# Minibinder variants against a lysozyme inhibitor LprI-like protein

The target was a lysozyme inhibitor LprI-like N-terminal domain-containing protein from Pseudomonadota.

Target sequence: MLLPCRANAQTAPNYDALYSACVDEHGPINNAVVEVCSNRVSERAKLEITRHYQAIHARLSADHPEDAAKFEESQKAWLKYRNTHCGLAGAYVGSPMYGYCPMKLNADRAAELRELNGE

Starting binder sequence: MFTFEDFKNDPELKKKAKELARREKSGEISFDEFVEELKKLAKENGISYADFWEILLYVSDDV

This is the structural model for those sequences.
């Protein structure tokens, strides 16, 4: 059964809101505030990614080991994409993207794995 | 058993893992080679397969 998009917004982390609250807490936005708040939100998102990844991987390894291998490949591909894309964003869009870009991708991946983990 | 917390508190192991990540970012080794070398490093140090994936996430964006 598919979950309504609205239902998950209230029980799941809202990384955009966490970022905005961090910026509001630090006063006027500048490159240092973007870096600090991007890193803070990224650390929270990476903890969620890890929690879901380990739970999903354990379940697949027990029940469907061929799908566990596919899941491993998806995580490797995502990491390669994130690092390559955000390196380009930092170089060609602007240096704040070295922090902001990974934050956005980590938040998106956390949400993808949250859905795959049935949350 | 050697956990992710033990990895975080081992400066020599962290340095080795971050050196692998730097070599990949510089193009000296491919991403697939980096993943395999980090896996070997984890195995040599008794790190569980589950904790290997956490270490990979930790060091891959720390360059």
């Amino acid at each position: 059964m598919l979950l309504p998009c609205r239902a998950n917004a209230q029980t799941a982390p809202n990384y955009d809101a966490l970022y905005s609250a961090c910026v509001d807490e630090h006063g006027p936005i500048n490159n240092a505030v973007v870096e600090v708040c991007s890193n803070r939100v990224s650390e929270r998102a990476k903890l969620e990614i890890t929690r879901h990844y380990q739970a999903i991987h354990a379940r697949l390894s027990a029940d469907h080991p061929e799908d566990a291998a596919k899941f491993e490949e998806s995580q490797k591909a995502w990491l390669k994409y994130r690092n390559t894309h955000c390196g380009l964003a930092g170089a060609y869009v602007g240096s704040p993207m070295y922090g902001y870009c990974p934050m956005k991708l980590n938040a998106d991946r956390a949400a993808e794995l949250r859905e795959l983990n049935g949350e | 058993m050697f956990t992710f917390e033990d990895f975080k508190n081992d400066p020599e192991l962290k340095k080795k893992a971050k050196e692998l990540a730097r070599r990949e970012k510089s193009g000296e080794i491919s991403f697939d080679e980096f993943v395999e070398e980090l896996k070997k490093l984890a195995k040599e140090n008794g790190i569980s397969y589950a904790d290997f994936w956490e270490i990979l996430l930790y060091v891959s964006d720390d360059v």

All structures and outcomes described here were computational predictions, and none was measured in a laboratory.

## A50P

The binder mutation A50P was computed to be neutral relative to the starting design. Alanine and proline at this loop position both hydrogen-bonded to target Gln54 through the backbone, which may explain why the side chain mattered little. The starting design remained the parent, the best design so far and the basis for the next variant.

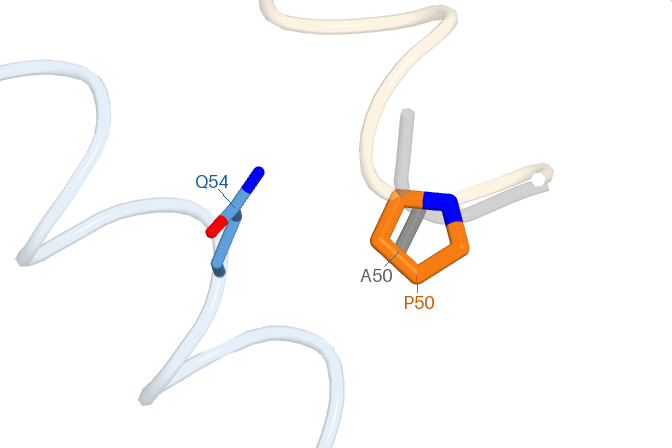
A50P beside target Gln54, with the old side chain in gray, the new one in orange and target residues in blue. Each close-up shows one of several predicted models, with close polar atoms joined by dashes; only those that persist from model to model count as bonds in the text.

## S30T

S30T made no appreciable computed difference and was not kept. Neither serine nor threonine in this binder loop made steady contact with the target, although neighboring binder Phe31 gained packing against target Leu79.

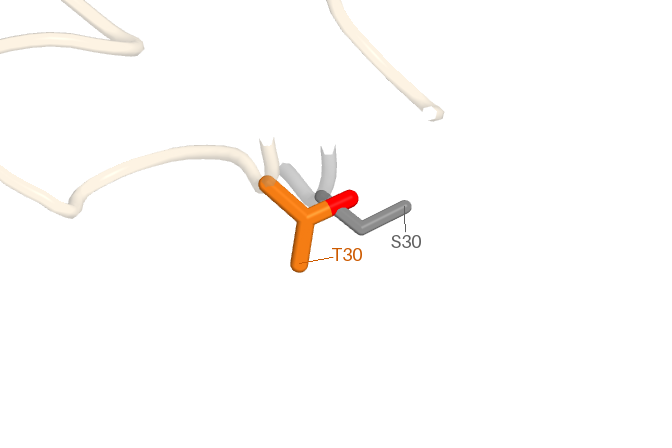
S30T, with no target residue near enough to be drawn.

## A50P/L57F

The double mutation A50P/L57F was computed to be favorable and became the parent. In binder helix 4, Leu57 had rested against target Lys46, Ile49 and Trp78, and Phe57 kept these partners while also reaching target Leu79. Binder Pro50 only grazed target Gln54.

Elsewhere, binder Trp53 and Ser60 gained contact with target Leu79, while Trp53 lost its packing against target Glu72 and Lys76, and binder Tyr49 lost its hydrogen bond to Glu72. Because A50P alone had been neutral, the likelier source of the gain was L57F, whose larger ring may have filled this mostly hydrophobic patch more fully.

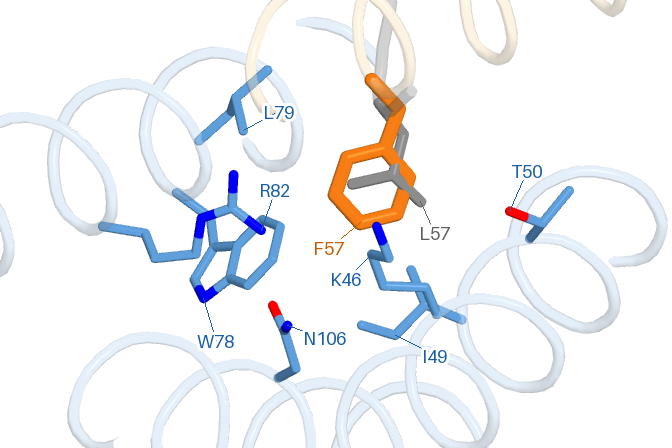
L57F among target Lys46, Ile49, Thr50, Trp78, Leu79, Arg82 and Asn106.

## D62E

D62E was favorable in the computation and was carried forward. Neither acidic residue at this helix 4 position touched the target consistently, and the only contact change was that binder Ser60 ceased to pack against target Leu79. The contacts did not explain the gain.

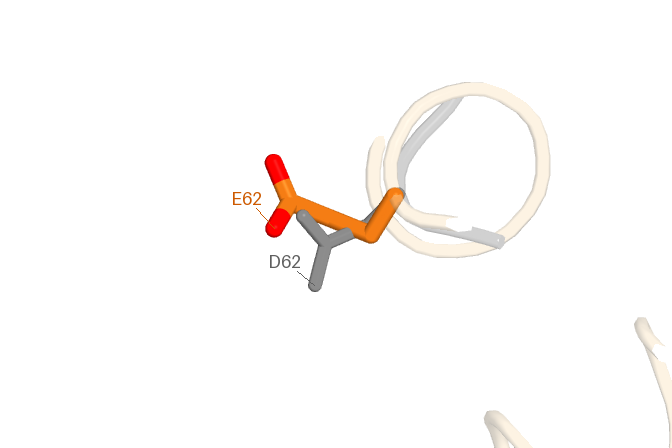
D62E, with no target residue within drawing distance.

## D61P

D61P was computed to be strongly unfavorable, and the parent was retained. Asp61, in binder helix 4, had formed salt bridges with target Lys46 and Arg82, whereas proline offered only a backbone hydrogen bond to target Asn83.

Binder Glu62 took up a salt bridge to target Lys46 and packed against Arg82, and binder Trp53 regained target Glu72, but these contacts did not compensate. Loss of a well-placed negative charge probably contributed, as may proline's tendency to distort helices.

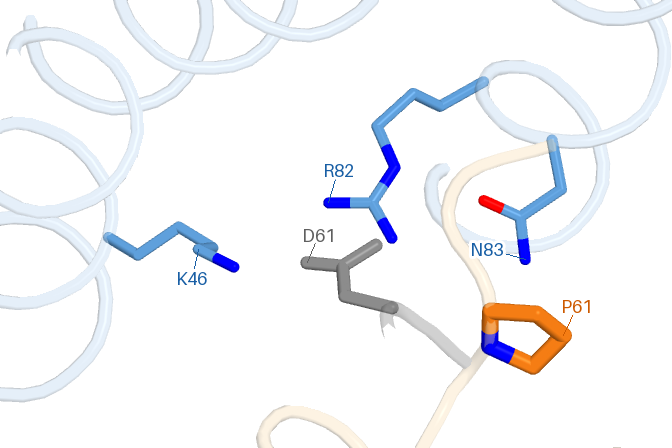
D61P near target Lys46, Arg82 and Asn83.

## F2K

The computed effect of F2K was favorable, and this variant became the parent. Position 2 lay in a loop at the binder's N terminus and had no steady target contact before or after. Lysine generally suits solvent exposure better than phenylalanine, but the interface itself offered no explanation.

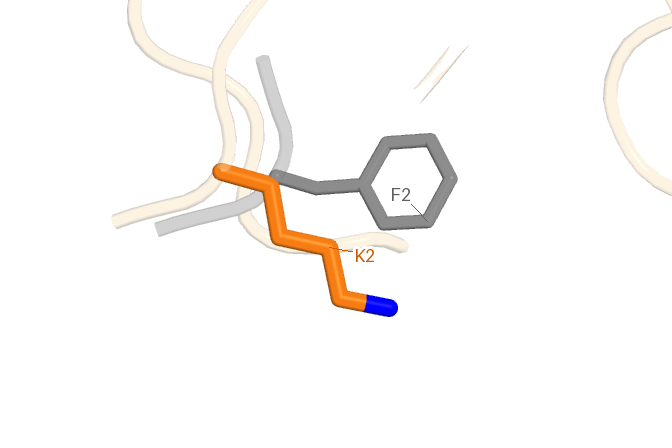
F2K, with no target residue close enough to show.

## W53K

W53K was computed to be highly unfavorable and was discarded. Trp53, in binder helix 4, had lain against target Tyr53 and Gln75. The lysine variant could not be placed on the target with confidence, so no new contacts could be assigned. A flexible, charged chain was presumably a poor substitute for the broad indole ring.

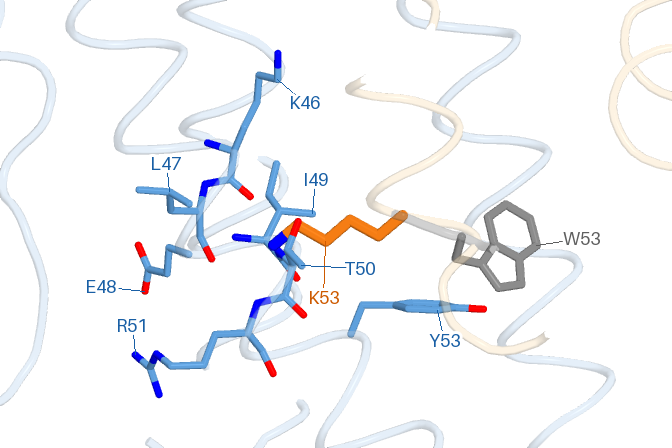
W53K superimposed on the parent's pose, with nearby target residues including Lys46, Ile49, Thr50 and Tyr53.

## E54Y

For E54Y, the computed outcome was unfavorable, and the parent stood. Glu54, in binder helix 4, had packed against target Thr50 and hydrogen-bonded to target Gln54. Tyrosine preserved both interactions and added packing against Gln54, so lost contacts could not account for the result. The site may have preferred a smaller or negatively charged side chain.

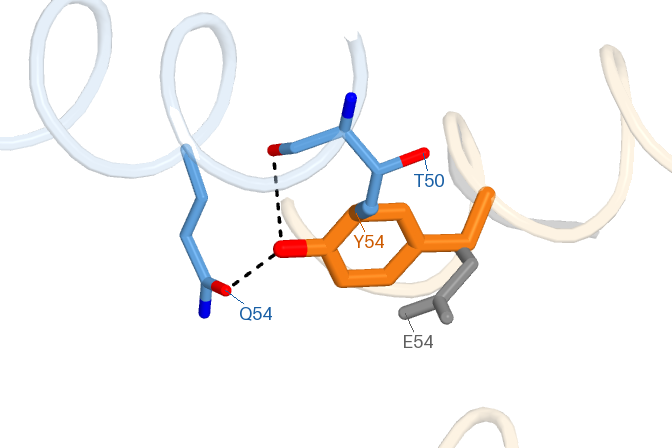
E54Y beside target Thr50 and Gln54.

## D32N/W53M

Together, D32N/W53M were computed to be strongly unfavorable, and neither mutation was kept. Neutralizing Asp32 in binder helix 3 removed its salt bridge to target Lys76, although binder Lys39 gained one to target Glu72. Binder Met53 still touched target Tyr53 and Gln75, but with a slimmer side chain than tryptophan. The lost charge, the lost ring or both could have been responsible.

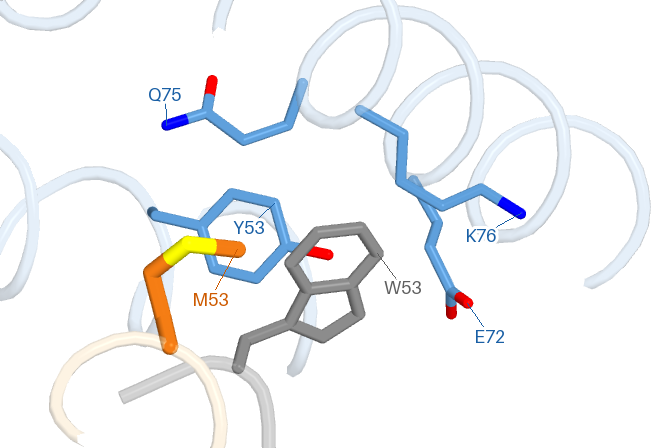
W53M among target Tyr53, Glu72, Gln75 and Lys76.

## D61E

D61E had a large unfavorable computed effect and was not adopted. Glutamate maintained the salt bridges to target Lys46 and Arg82 and also packed against both, while binder Trp53 lost contact with target Gln75. Charge alone therefore appeared insufficient at position 61. Taken with D61P, the result suggested a need for a carboxylate at the shorter reach of aspartate.

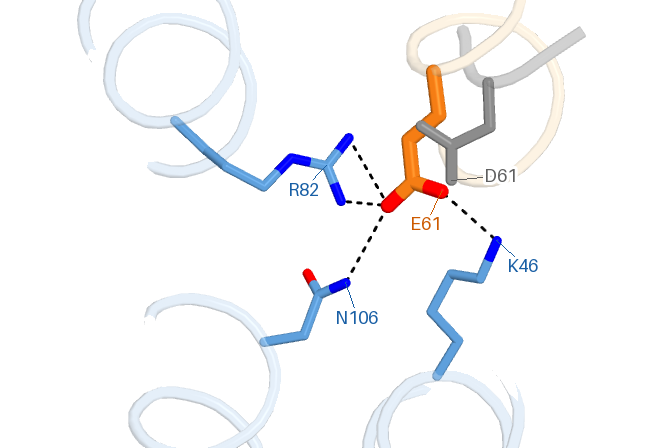
D61E near target Lys46, Arg82 and Asn106.

## Y49Q/W53Q

The Y49Q/W53Q variant was computed to be highly unfavorable, leaving the parent unchanged. Tyr49, in the loop before binder helix 4, had packed against target His57 and Glu72, which glutamine scarcely reached. Binder Gln53 remained against target Tyr53 and Gln75.

The effects of the two mutations could not be separated. However, the variants carrying lysine, methionine or glutamine at position 53 all fared far worse than the parent, consistent with a need for tryptophan's large aromatic surface.

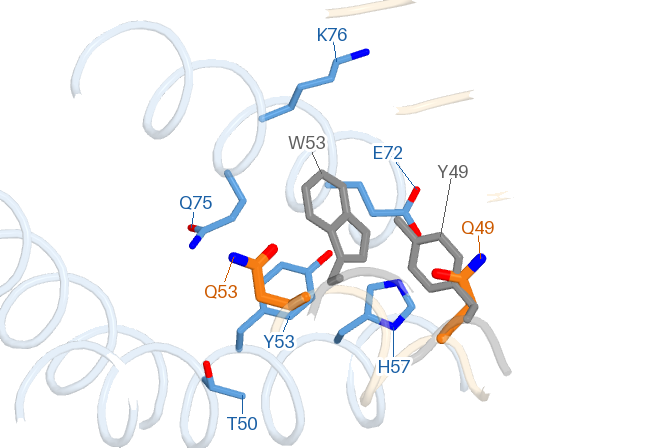
Y49Q/W53Q with target Thr50, Tyr53, His57, Glu72, Gln75 and Lys76.

## Y49F

Y49F was computed to be about equal to the parent, which was retained. Phenylalanine kept the packing against target His57 and Glu72 and also met target Tyr53. The hydroxyl of binder Tyr49 thus seemed dispensable as long as the ring remained.

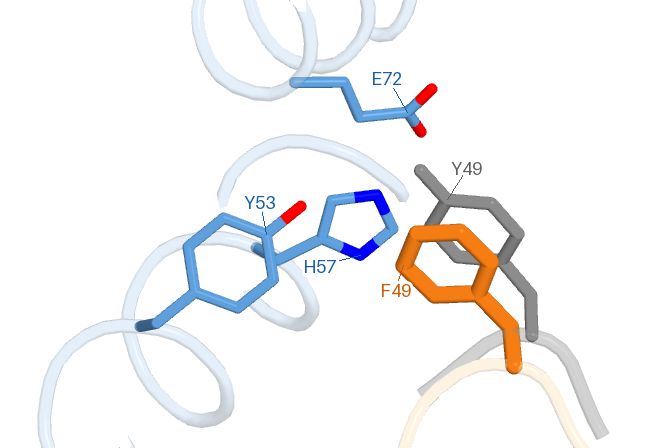
Y49F beside target Tyr53, His57 and Glu72.

## S60N

S60N was computed to be favorable and was incorporated into the parent. In this comparison, both serine and asparagine in binder helix 4 lay against target Leu79, but asparagine added a hydrogen bond to target Asn83. Its longer amide side chain probably reached this polar partner more readily.

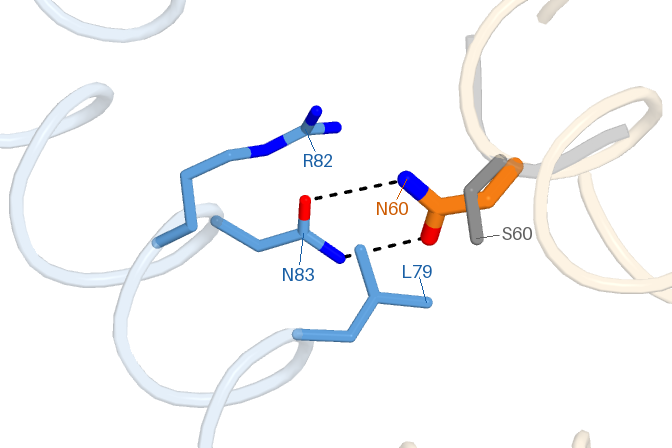
S60N near target Leu79, Arg82 and Asn83.

## V35A

The computed effect of V35A was neutral, and valine was retained. Both residues packed against target Lys76 from binder helix 3, suggesting that valine's extra methyl groups contributed little.

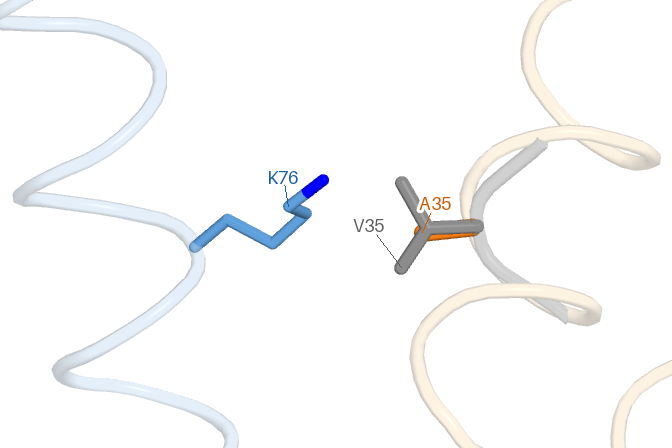
V35A beside target Lys76.

## F31W

F31W left the computed outcome essentially unchanged and was not carried forward. Phe31, in binder helix 3, had rested on target Leu79 and Lys80. Tryptophan did the same, and also packed against target Lys76 and hydrogen-bonded to its backbone. The position apparently accommodated a larger ring without benefiting from the added contacts.

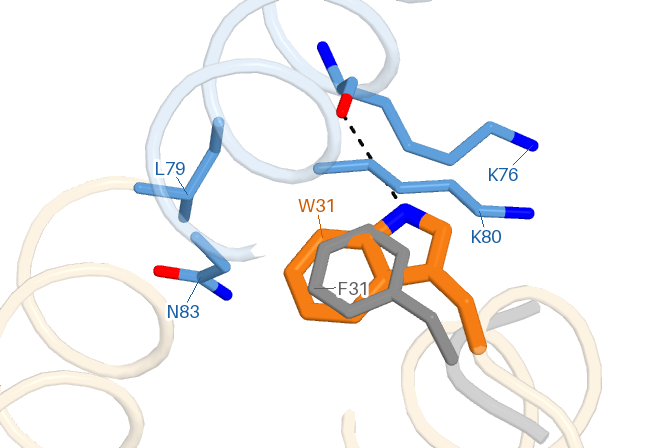
F31W among target Lys76, Leu79, Lys80 and Asn83.

## F57W

F57W was computed to be unfavorable, so phenylalanine stayed. Tryptophan kept contact with target Lys46, Ile49 and Trp78 and hydrogen-bonded to target Thr50, but no longer reached Leu79. Binder Glu54 also lost its hydrogen bond to target Gln54, while binder Tyr49 gained packing against target Tyr53. Shape probably mattered more than bulk at position 57: of leucine, phenylalanine and tryptophan, only phenylalanine engaged target Leu79.

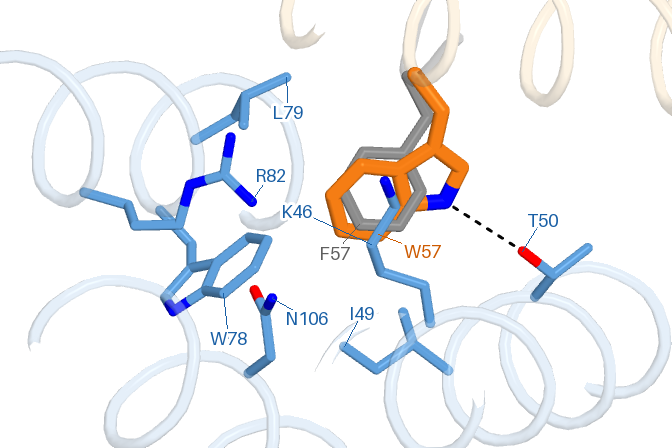
F57W among target Lys46, Ile49, Thr50, Trp78, Leu79, Arg82 and Asn106.

## Final design and target preferences

The best design overall carried F2K/A50P/L57F/S60N/D62E. It was computed to be far more favorable than the starting design, and its interface was predicted with confidence.

Final binder sequence: MKTFEDFKNDPELKKKAKELARREKSGEISFDEFVEELKKLAKENGISYPDFWEILFYVNDEV

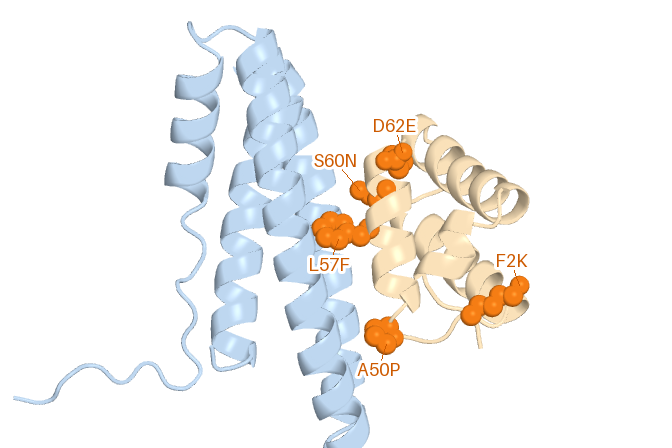
The final complex, with the target in pale blue, the binder in pale orange and side chains that differ from the start as orange spheres.

The predictions favored an interface carried mainly by binder helix 4 against a helical target surface. They called for tryptophan at position 53, which in the final model packed against target Thr50, Tyr53, Gln75 and Leu79 and hydrogen-bonded to Thr50, and for phenylalanine at 57, against target Lys46, Ile49, Trp78 and Leu79. Around these rings, the preferred polar residues were aspartate at 61 for target Lys46 and Arg82, asparagine at 60 for target Asn83, and glutamate at 54 for target Gln54.

Supporting binder positions were more tolerant, accepting tyrosine or phenylalanine at 49, phenylalanine or tryptophan at 31, and valine or alanine at 35. Binder Leu56 also packed against target Leu79 but was not varied, and binder Lys2 and Glu62 were favored without steady target contact. The predictions argued against replacing binder Trp53, exchanging Asp61 for proline or even glutamate, and introducing tyrosine at 54 or tryptophan at 57.